Biochemist: A helical tyrosine stands out at this site on our target, proteasome subunit beta, because two loops of the starting nanobody meet on it.

The target sequence is MQVKNNGIYITGTTTVGITYKEGIILGADRRVSDAYNKKVAHKTGKKILQIDDHIVATIAGSVADAQFLIDQLRANAKLYKYYNNRPISVKSIANLASIILFNSRLFPYITEINIGGYDRYGPSLYTVDLLGSLTKEKYIARGSGSPYAMGLIEARYKPELELNEGIIIVVEALKSSISWDLFTGEGIDIAIVDKKGMRFLTEEEINYYISKVETEKR

The starting binder is QVQLVESGGGLVQAGGSLRLSCAASGADFDDYAMTWFRQAPGKEREFVAAVSATGSITTYLPSVKGRFTISRDNAKNTVYLQMSSLKPEDTAVYYCGGSPLFGPRSSGLIGYWGQGTQVTVSS

Modelled complex:
């Protein structure tokens, strides 16, 4: 069933996350689709969003719903820090996302979210579906390209990954999804969270790992 | 998972006092704000009082402010509700709940609930 276009855009045609030895890595493609008109709406969409200095998320589904959810999480992370004089934990943000989504289950946000970070409990990664189901995971993939990404992650993942190994897995997974999924494309973004906090890979770093993956396929 | 068990309820005369306890299990109790709600027969759960994760901030339903005191002991994984000057309208099942949110007025924003303890105030 198609609904008349009110500017509904979809993100997260492929989003991935993995834990590695010292932290977590999140990755996503950059394509934003106009689901109503079945076309690319944006080629530089941000699907990895920071919630706090030590917490990041990937978003999939309705752009507006996901942005609203992330804004709520950011606001509550700030209030928690104010009230308690310490940063909120990754688990607590994931629980809050679960509570917000479950509380709206009769009129759900059309969004799924992966939440990852590094806190006093170490690295952790959570996924929350649109009905508020919360799961802690070692690796995850969401969106229309997720079957392609997950198949590759399952084949490559091991418990004691080093950072470079983890980045290669994420790049391989996203490139597979770009190759096979109509709604995934326009390049990739990668964020890392470890003891030192969050950073995005630069375009130069991303290109380096893409090149490394492509030469090793030979 | 956090599990919560309330205790300390019972029958008390108007003007009397009770102390409710809520014992929590789980390693991350001190990450959560704690809230007491109450439910009279045929009514929705009503916010009563909340305390922040560290205990630094509290808030109260206006009708109980000055009569009830919420506190927590993070070393014992326990939250308390000291109730004094009790009135018949305070009669309800009292529930404790945990959430990363401090003081949500809607029970739908509480992630973890106990089973409740009955407080009955006779006139």
């Amino acid at each position: 069933m198609q609904v008349k276009n009110n500017g509904i855009y979809i993100t997260g045609t492929t989003t991935v996350g993995i834990t590695y030895k010292e932290g977590i890595i999140l990755g996503a493609d950059r394509r934003v689709s106009d689901a109503y008109n079945k076309k690319v709406a944006h080629k530089t969409g941000k699907k990895i969003l920071q919630i706090d200095d030590h917490i990041v998320a990937t978003i999939a589904g309705s752009v507006a719903d996901a942005q609203f959810l992330i804004d709520q999480l950011r606001a509550n992370a700030k209030l928690y820090k104010y009230y308690n004089n310490r940063p909120i934990s990754v688990k607590s943000i994931a629980n809050l996302a679960s509570i917000i989504l479950f509380n709206s289950r009769l009129f759900p946000y059309i969004t799924e979210i992966n939440i990852g970070g590094y806190d006093r409990y170490g690295p952790s990664l959570y996924t929350v579906d649109l009905l508020g189901s919360l799961t802690k995971e070692k690796y995850i993939a969401r969106g229309s390209g997720s079957p392609y990404a997950m198949g590759l992650i399952e084949a490559r993942y091991k418990p004691e990954l080093e950072l470079n190994e983890g980045i290669i897995i994420v790049v391989e997974a996203l490139k597979s999804s770009i190759s096979w999924d109509l709604f995934t494309g326009e390049g990739i973004d990668i964020a890392i969270v470890d003891k030192k906090g969050m950073r995005f890979l630069t375009e130069e770093e991303i290109n380096y790992y893409i090149s490394k993956v492509e030469t090793e396929k030979r | 998972q956090v599990q919560l068990v309330e205790s300390g309820g019972g029958l008390v005369q108007a003007g009397g006092s009770l102390r409710l306890s809520c014992a929590a299990s789980g390693a991350d109790f001190d990450d959560y704000a704690m809230t007491w709600f109450r439910q009279a027969p045929g009514k929705e759960r009503e916010f009563v009082a909340a305390v922040s994760a560290t205990g630094s901030i509290t808030t109260y339903l206006p009708s109980v402010k000055g009569r009830f005191t919420i506190s927590r002991d993070n070393a014992k994984n326990t939250v308390y509700l000291q109730m004094s000057s009790l009135k018949p309208e305070d009669t309800a099942v009292y529930y404790c709940g945990g959430s990363p949110l401090f003081g949500p007025r809607s029970s739908g924003l509480i992630g973890y609930w106990g089973q409740g303890t009955q407080v009955t105030v006779s006139s």

How do they fit together?

Structural biologist: Every structure and outcome here is computed, with no binding measurements behind it. Numbering runs sequentially along each chain, without an antibody scheme. That tyrosine is target Tyr83, contacted by the binder's CDR2 and CDR3 loops. CDR1 aspartates pair with target Arg86, Lys91 and Arg120, and CDR3 also lies against the target helix bearing Ser92, Asn95 and Leu96.

Biochemist: What happens with serine in place of both Asp31 and Pro100, phenylalanine in place of Leu101 and aspartate in place of Gly108 in the binder?

Structural biologist: The modelled interface deteriorates sharply. Asp31 had formed salt bridges with target Arg86 and Arg120, while Pro100 and Leu101 rested on target helices. The variant has no reliable placement, and no single mutation can be blamed.

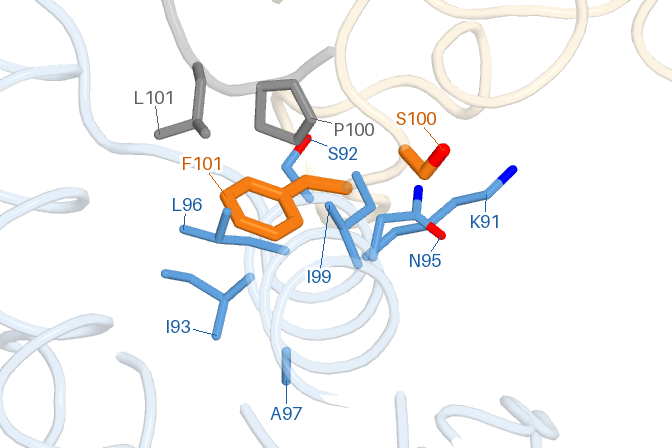
Serine in place of Pro100 and phenylalanine in place of Leu101, overlaid on the earlier pose, with old side chains gray, new ones orange and target residues, including Ser92 and Leu96, blue. In every panel, a dashed line is a polar contact in that particular model; some don't hold up in repeat predictions, and the text doesn't count them.

Biochemist: And just asparagine in place of Asp31?

Structural biologist: It is strongly disfavored by the calculation, which finds no convincing pose. Asparagine keeps the shape but drops the charge, suggesting that pairing with the target arginines matters.

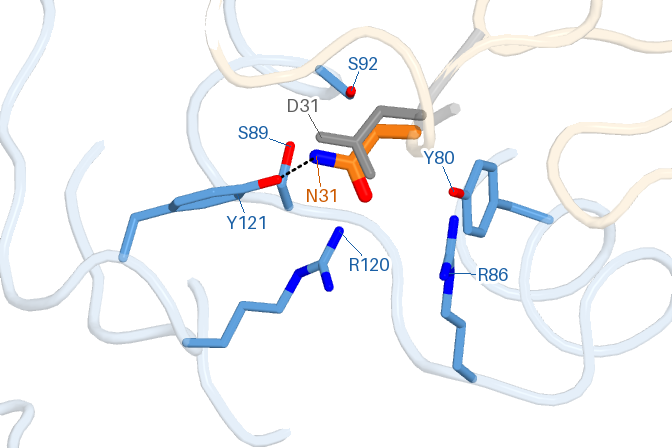
Asparagine in place of Asp31, near target Arg86, Arg120 and Tyr121.

Biochemist: What about valine in place of Leu109, in CDR3?

Structural biologist: That is expected to reduce affinity greatly. Leucine only grazes target Ile99 and Asn103, so its contacts hardly explain why the pose becomes uncertain.

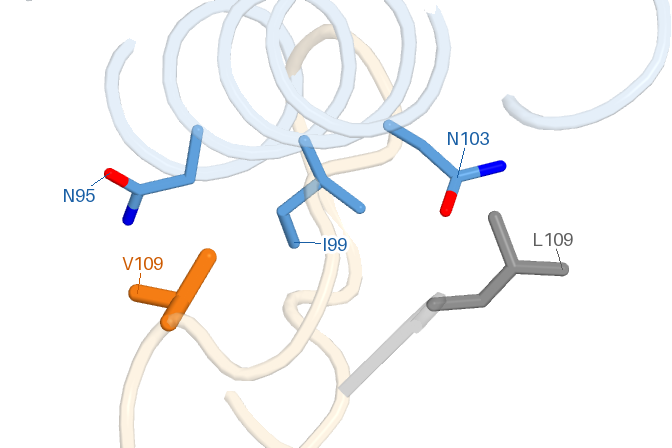
Valine in place of Leu109, overlaid on the earlier pose beside target Ile99 and Asn103.

Biochemist: How does leucine in place of Gly111 fare?

Structural biologist: The modelled interface improves, and this variant becomes the incumbent, the design that later mutations build on. Glycine scarcely reached target Ile99, whereas leucine packs against it and Asn95, and binder Pro100 gains target Leu96. The added packing apparently outweighs the loss of hydrogen bonds from binder Tyr32 and Tyr112 to target Asn95.

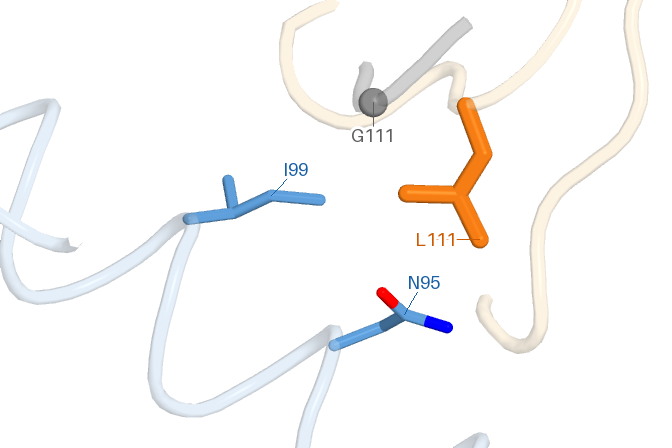
Leucine in place of Gly111, with target Asn95 and Ile99.

Biochemist: Suppose we have serine in place of Asp31, asparagine in place of both Leu101 and Arg105, and alanine in place of Leu111?

Structural biologist: The calculation heavily disfavors that variant and cannot place it confidently. Arg105 had no consistent contact, but the other mutations remove a paired charge and two packing leucines, any of which could matter.

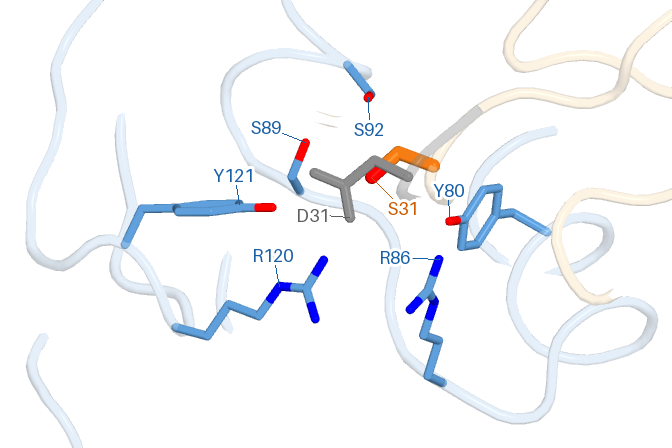
Serine in place of Asp31, near target Tyr80, Arg120 and Tyr121.

Biochemist: Tyrosine in place of Pro100?

Structural biologist: Predicted affinity falls steeply, and the pose is unresolved. Proline fits against target Ser92 and Leu96 and restricts the backbone, so tyrosine may be too bulky or may loosen the loop.

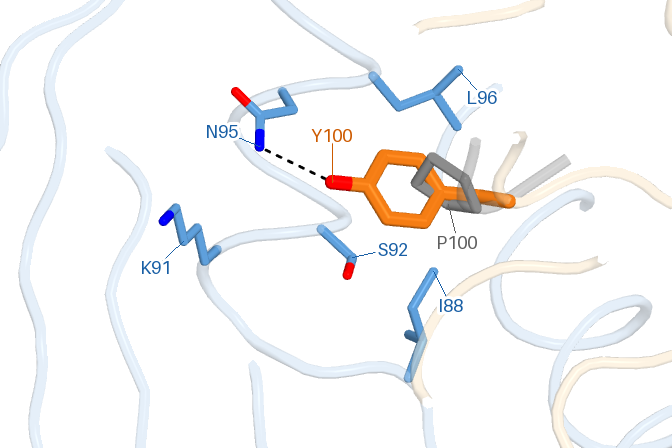
Tyrosine in place of Pro100, beside target Ser92, Asn95 and Leu96.

Biochemist: And phenylalanine in place of Leu111?

Structural biologist: The modelled interface deteriorates badly. The ring keeps target Asn95 and Ile99 and adds Ser92 and Leu96, but binder Leu101 loses its hold on Leu96. Perhaps the larger side chain gains its contacts by crowding out a neighbor.

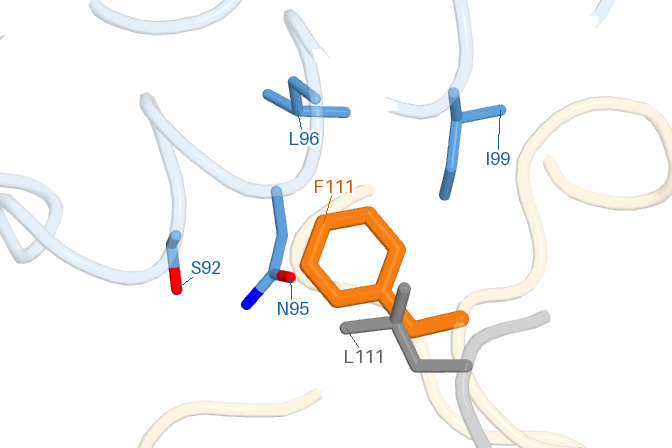
Phenylalanine in place of Leu111, with target Ser92, Asn95, Leu96 and Ile99.

Biochemist: What of tryptophan in place of Asp30, phenylalanine in place of Asp31, lysine in place of Ile57 and serine in place of Pro100?

Structural biologist: Together they are expected to reduce affinity severely, and no dependable pose emerges. Both acidic partners of target Arg120 disappear, along with side chains that lay on target Tyr83, Ser92 and Leu96. Their effects cannot be separated.

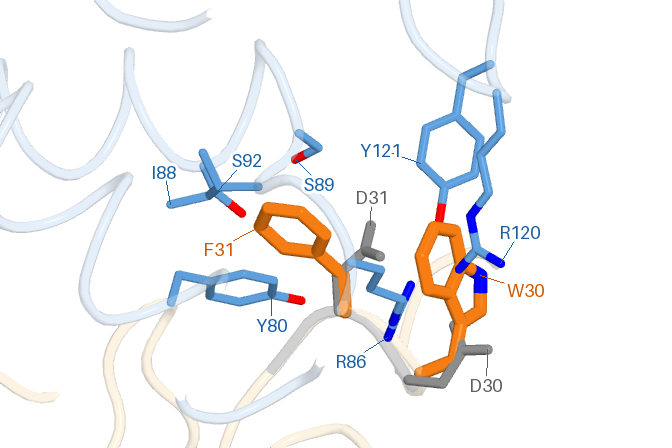
Tryptophan in place of Asp30 and phenylalanine in place of Asp31, overlaid on the earlier pose near target Arg86 and Arg120.

Biochemist: How about serine in place of Asp31 with alanine in place of Ser52?

Structural biologist: This pair is strongly disfavored by the calculation. Ser31 keeps hydrogen bonds to target Tyr80 and Tyr121, but loses the Arg120 salt bridge and the packing on Tyr121. Binder position 52 only skims the target either way, so Ser31 is the likelier cause.

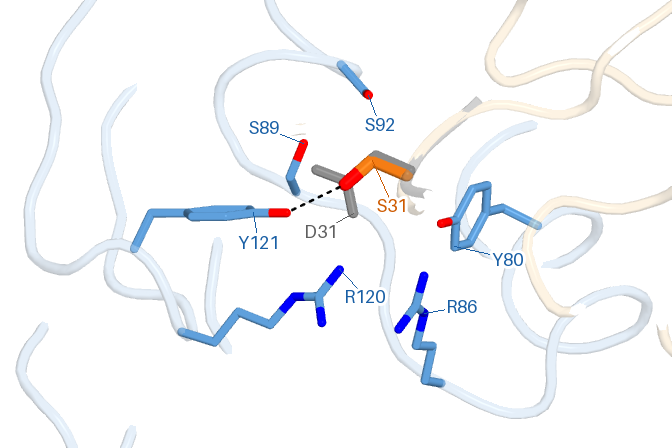
Serine in place of Asp31, among target Tyr80, Arg86, Arg120 and Tyr121.

Biochemist: Take serine in place of Asp30, aspartate in place of both Tyr32 and Leu109, and isoleucine in place of Phe102. What follows?

Structural biologist: A large deterioration of the modelled interface. Ile102 reaches target Leu79 and Tyr80 as well as Tyr83, but Ser30 cannot form the salt bridge to target Arg120, and Asp109 gives up packing on target Ile99. A charge probably suits that nonpolar surface poorly, though no mutation is isolated.

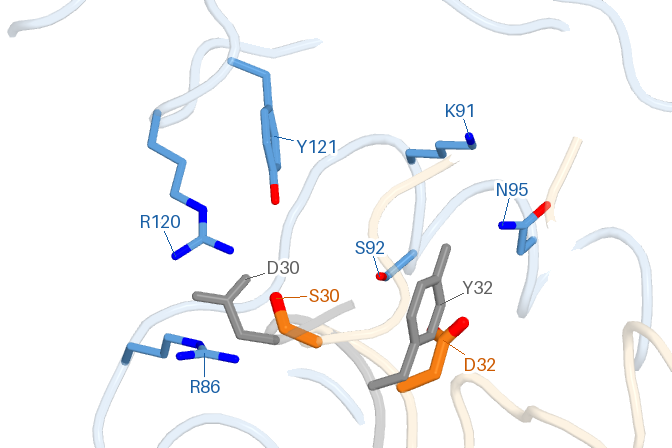
Serine in place of Asp30 and aspartate in place of Tyr32, near target Arg86, Ser92 and Arg120.

Biochemist: Tryptophan in place of Pro100?

Structural biologist: It is expected to reduce affinity sharply. As with tyrosine, the binder has no trustworthy position, which suggests that large aromatic rings cannot stand in for compact proline against target Ser92 and Leu96.

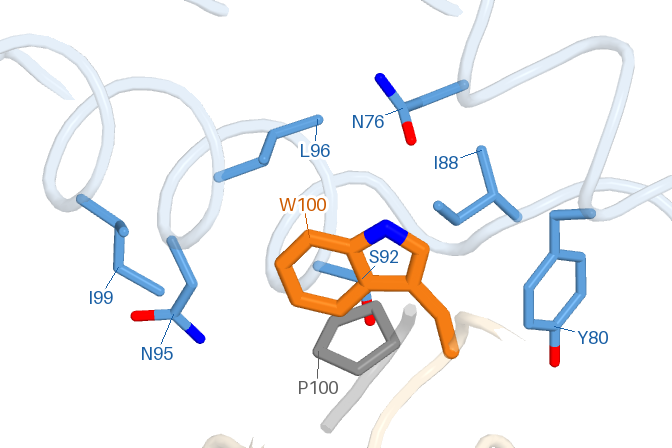
Tryptophan in place of Pro100, with target Tyr80, Ser92 and Leu96.

Biochemist: What about glutamate in place of Asp31, serine in place of Thr54, arginine in place of Ile57 and glutamine in place of Leu111?

Structural biologist: The calculation disfavors them, so the incumbent stays. Glu31 still pairs with target Arg120, Ser54 bonds to target Asn84, Arg57 lies on target Tyr82 and Tyr83, and Gln111 adds a hydrogen bond to target Asn95. Binder Pro100 loses target Leu96, but otherwise the contacts offer little explanation.

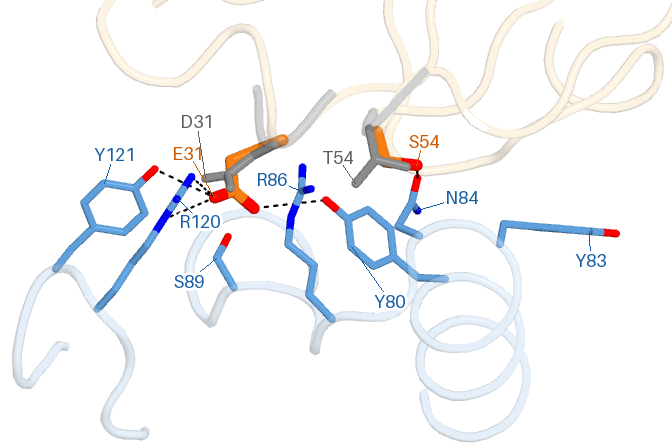
Glutamate in place of Asp31 and serine in place of Thr54, near target Tyr80, Asn84 and Arg120.

Biochemist: And in CDR2, asparagine in place of Ser52 with tyrosine in place of Ile57?

Structural biologist: This variant is favored by the calculation and becomes the incumbent. Where serine hardly made contact, the longer Asn52 hydrogen-bonds to target Asn84 and the backbone of Tyr83. Tyr57 takes over isoleucine's packing on that tyrosine, offering an aromatic surface. Either mutation or both may be responsible.

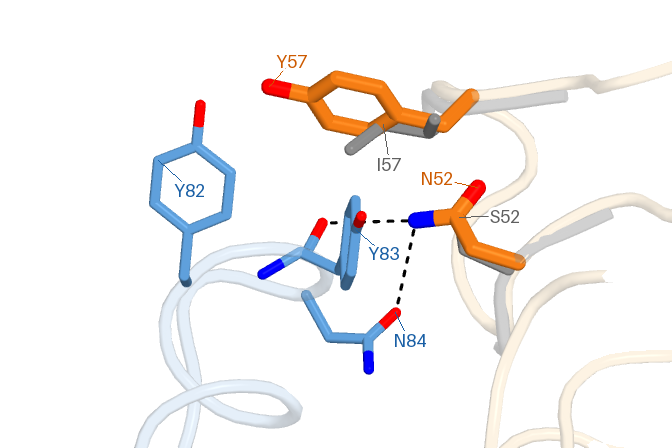
Asparagine in place of Ser52 and tyrosine in place of Ile57, with target Tyr82, Tyr83 and Asn84.

Biochemist: In CDR3, what comes of isoleucine in place of Leu101, threonine in place of Ser107, lysine in place of Gly108 and phenylalanine in place of Leu109?

Structural biologist: They are expected to enhance affinity, and all are carried forward. Phe109 covers target Leu96 as well as Ile99, and Lys108 lies against target Asn103, which glycine merely brushed. Ile101 retains target Asn76 and Leu96, while Thr107 makes no lasting contact. Broader nonpolar coverage plausibly helps, but the credit belongs to the set.

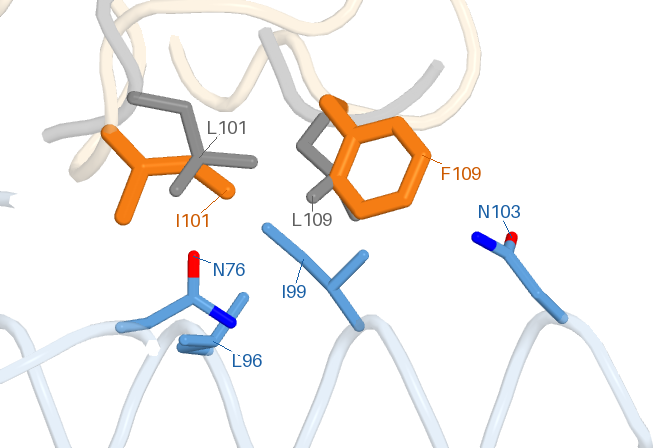
Phenylalanine in place of Leu109 and isoleucine in place of Leu101, with target Asn76, Leu96 and Ile99.

Biochemist: Threonine in place of Ala53 with leucine in place of Lys108?

Structural biologist: The modelled interface deteriorates greatly. Thr53 adds contacts with target Tyr80 and Asn84, but binder Asn52 and Thr54 lose their hydrogen bonds to Asn84, and Leu108 scarcely reaches target Asn103. The damage could arise in either loop.

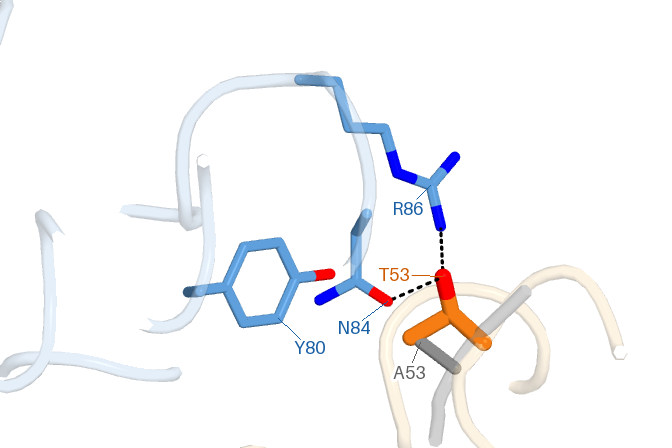
Threonine in place of Ala53, beside target Tyr80, Asn84 and Arg86.

Biochemist: And valine in place of Phe109?

Structural biologist: That is disfavored by the calculation. Valine loses target Leu96 and only grazes Ile99, and binder Asp31 loses its salt bridge to target Arg86. Having also fared worse than leucine here, valine seems too short.

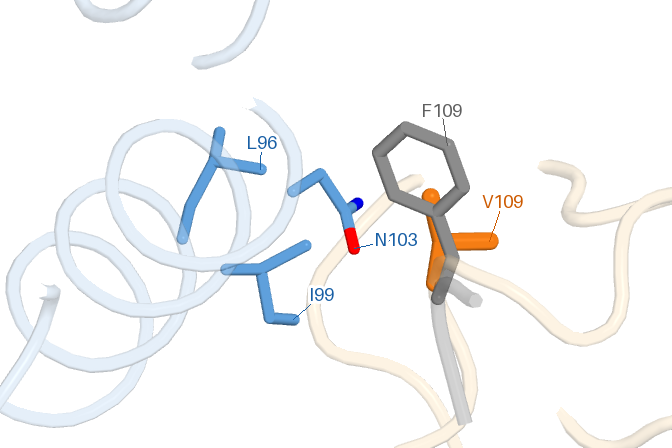
Valine in place of Phe109, with target Leu96, Ile99 and Asn103.

Biochemist: Which design comes out best overall?

Structural biologist: The incumbent carrying Asn52, Tyr57, Ile101, Thr107, Lys108, Phe109 and Leu111. Its interface is confidently predicted, and the calculation strongly favors it over the start.

Its sequence is QVQLVESGGGLVQAGGSLRLSCAASGADFDDYAMTWFRQAPGKEREFVAAVNATGSYTTYLPSVKGRFTISRDNAKNTVYLQMSSLKPEDTAVYYCGGSPIFGPRSTKFILYWGQGTQVTVSS

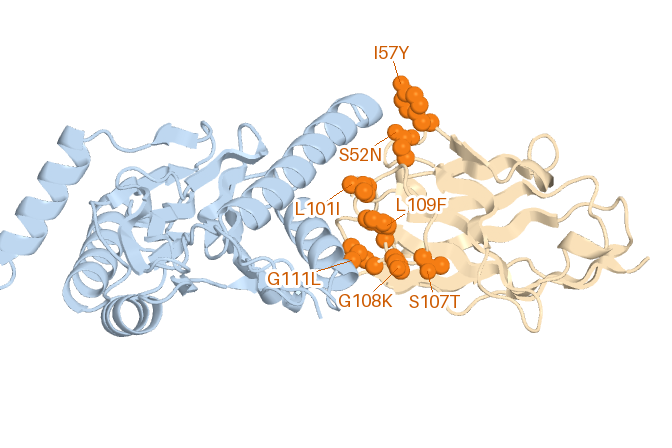
The whole final complex, with the target pale blue, the binder pale orange and side chains that differ from the start as orange spheres.

Biochemist: So what does this target want from a binder?

Structural biologist: The predictions favor an acidic CDR1, with Asp28 facing target Lys91, and Asp30 and Asp31 facing target Arg86 and Arg120. The evidence is clearest for Asp31. In CDR2 they favor hydrogen bonds from Asn52, Thr54, Ser56 and the backbone of a small Ala53 to target Tyr83 and Asn84, with binder Tyr57 and Phe102 against that tyrosine.

In CDR3 they favor compact Pro100 and nonpolar Ile101, Phe109 and Leu111 over target Leu96 and Ile99, with Lys108 reaching target Asn103. They argue against neutralizing binder position 31, putting aromatic rings at 100 or 111, or shrinking 109 to valine. They also suggest caution wherever a side chain gains contacts at its neighbors' expense.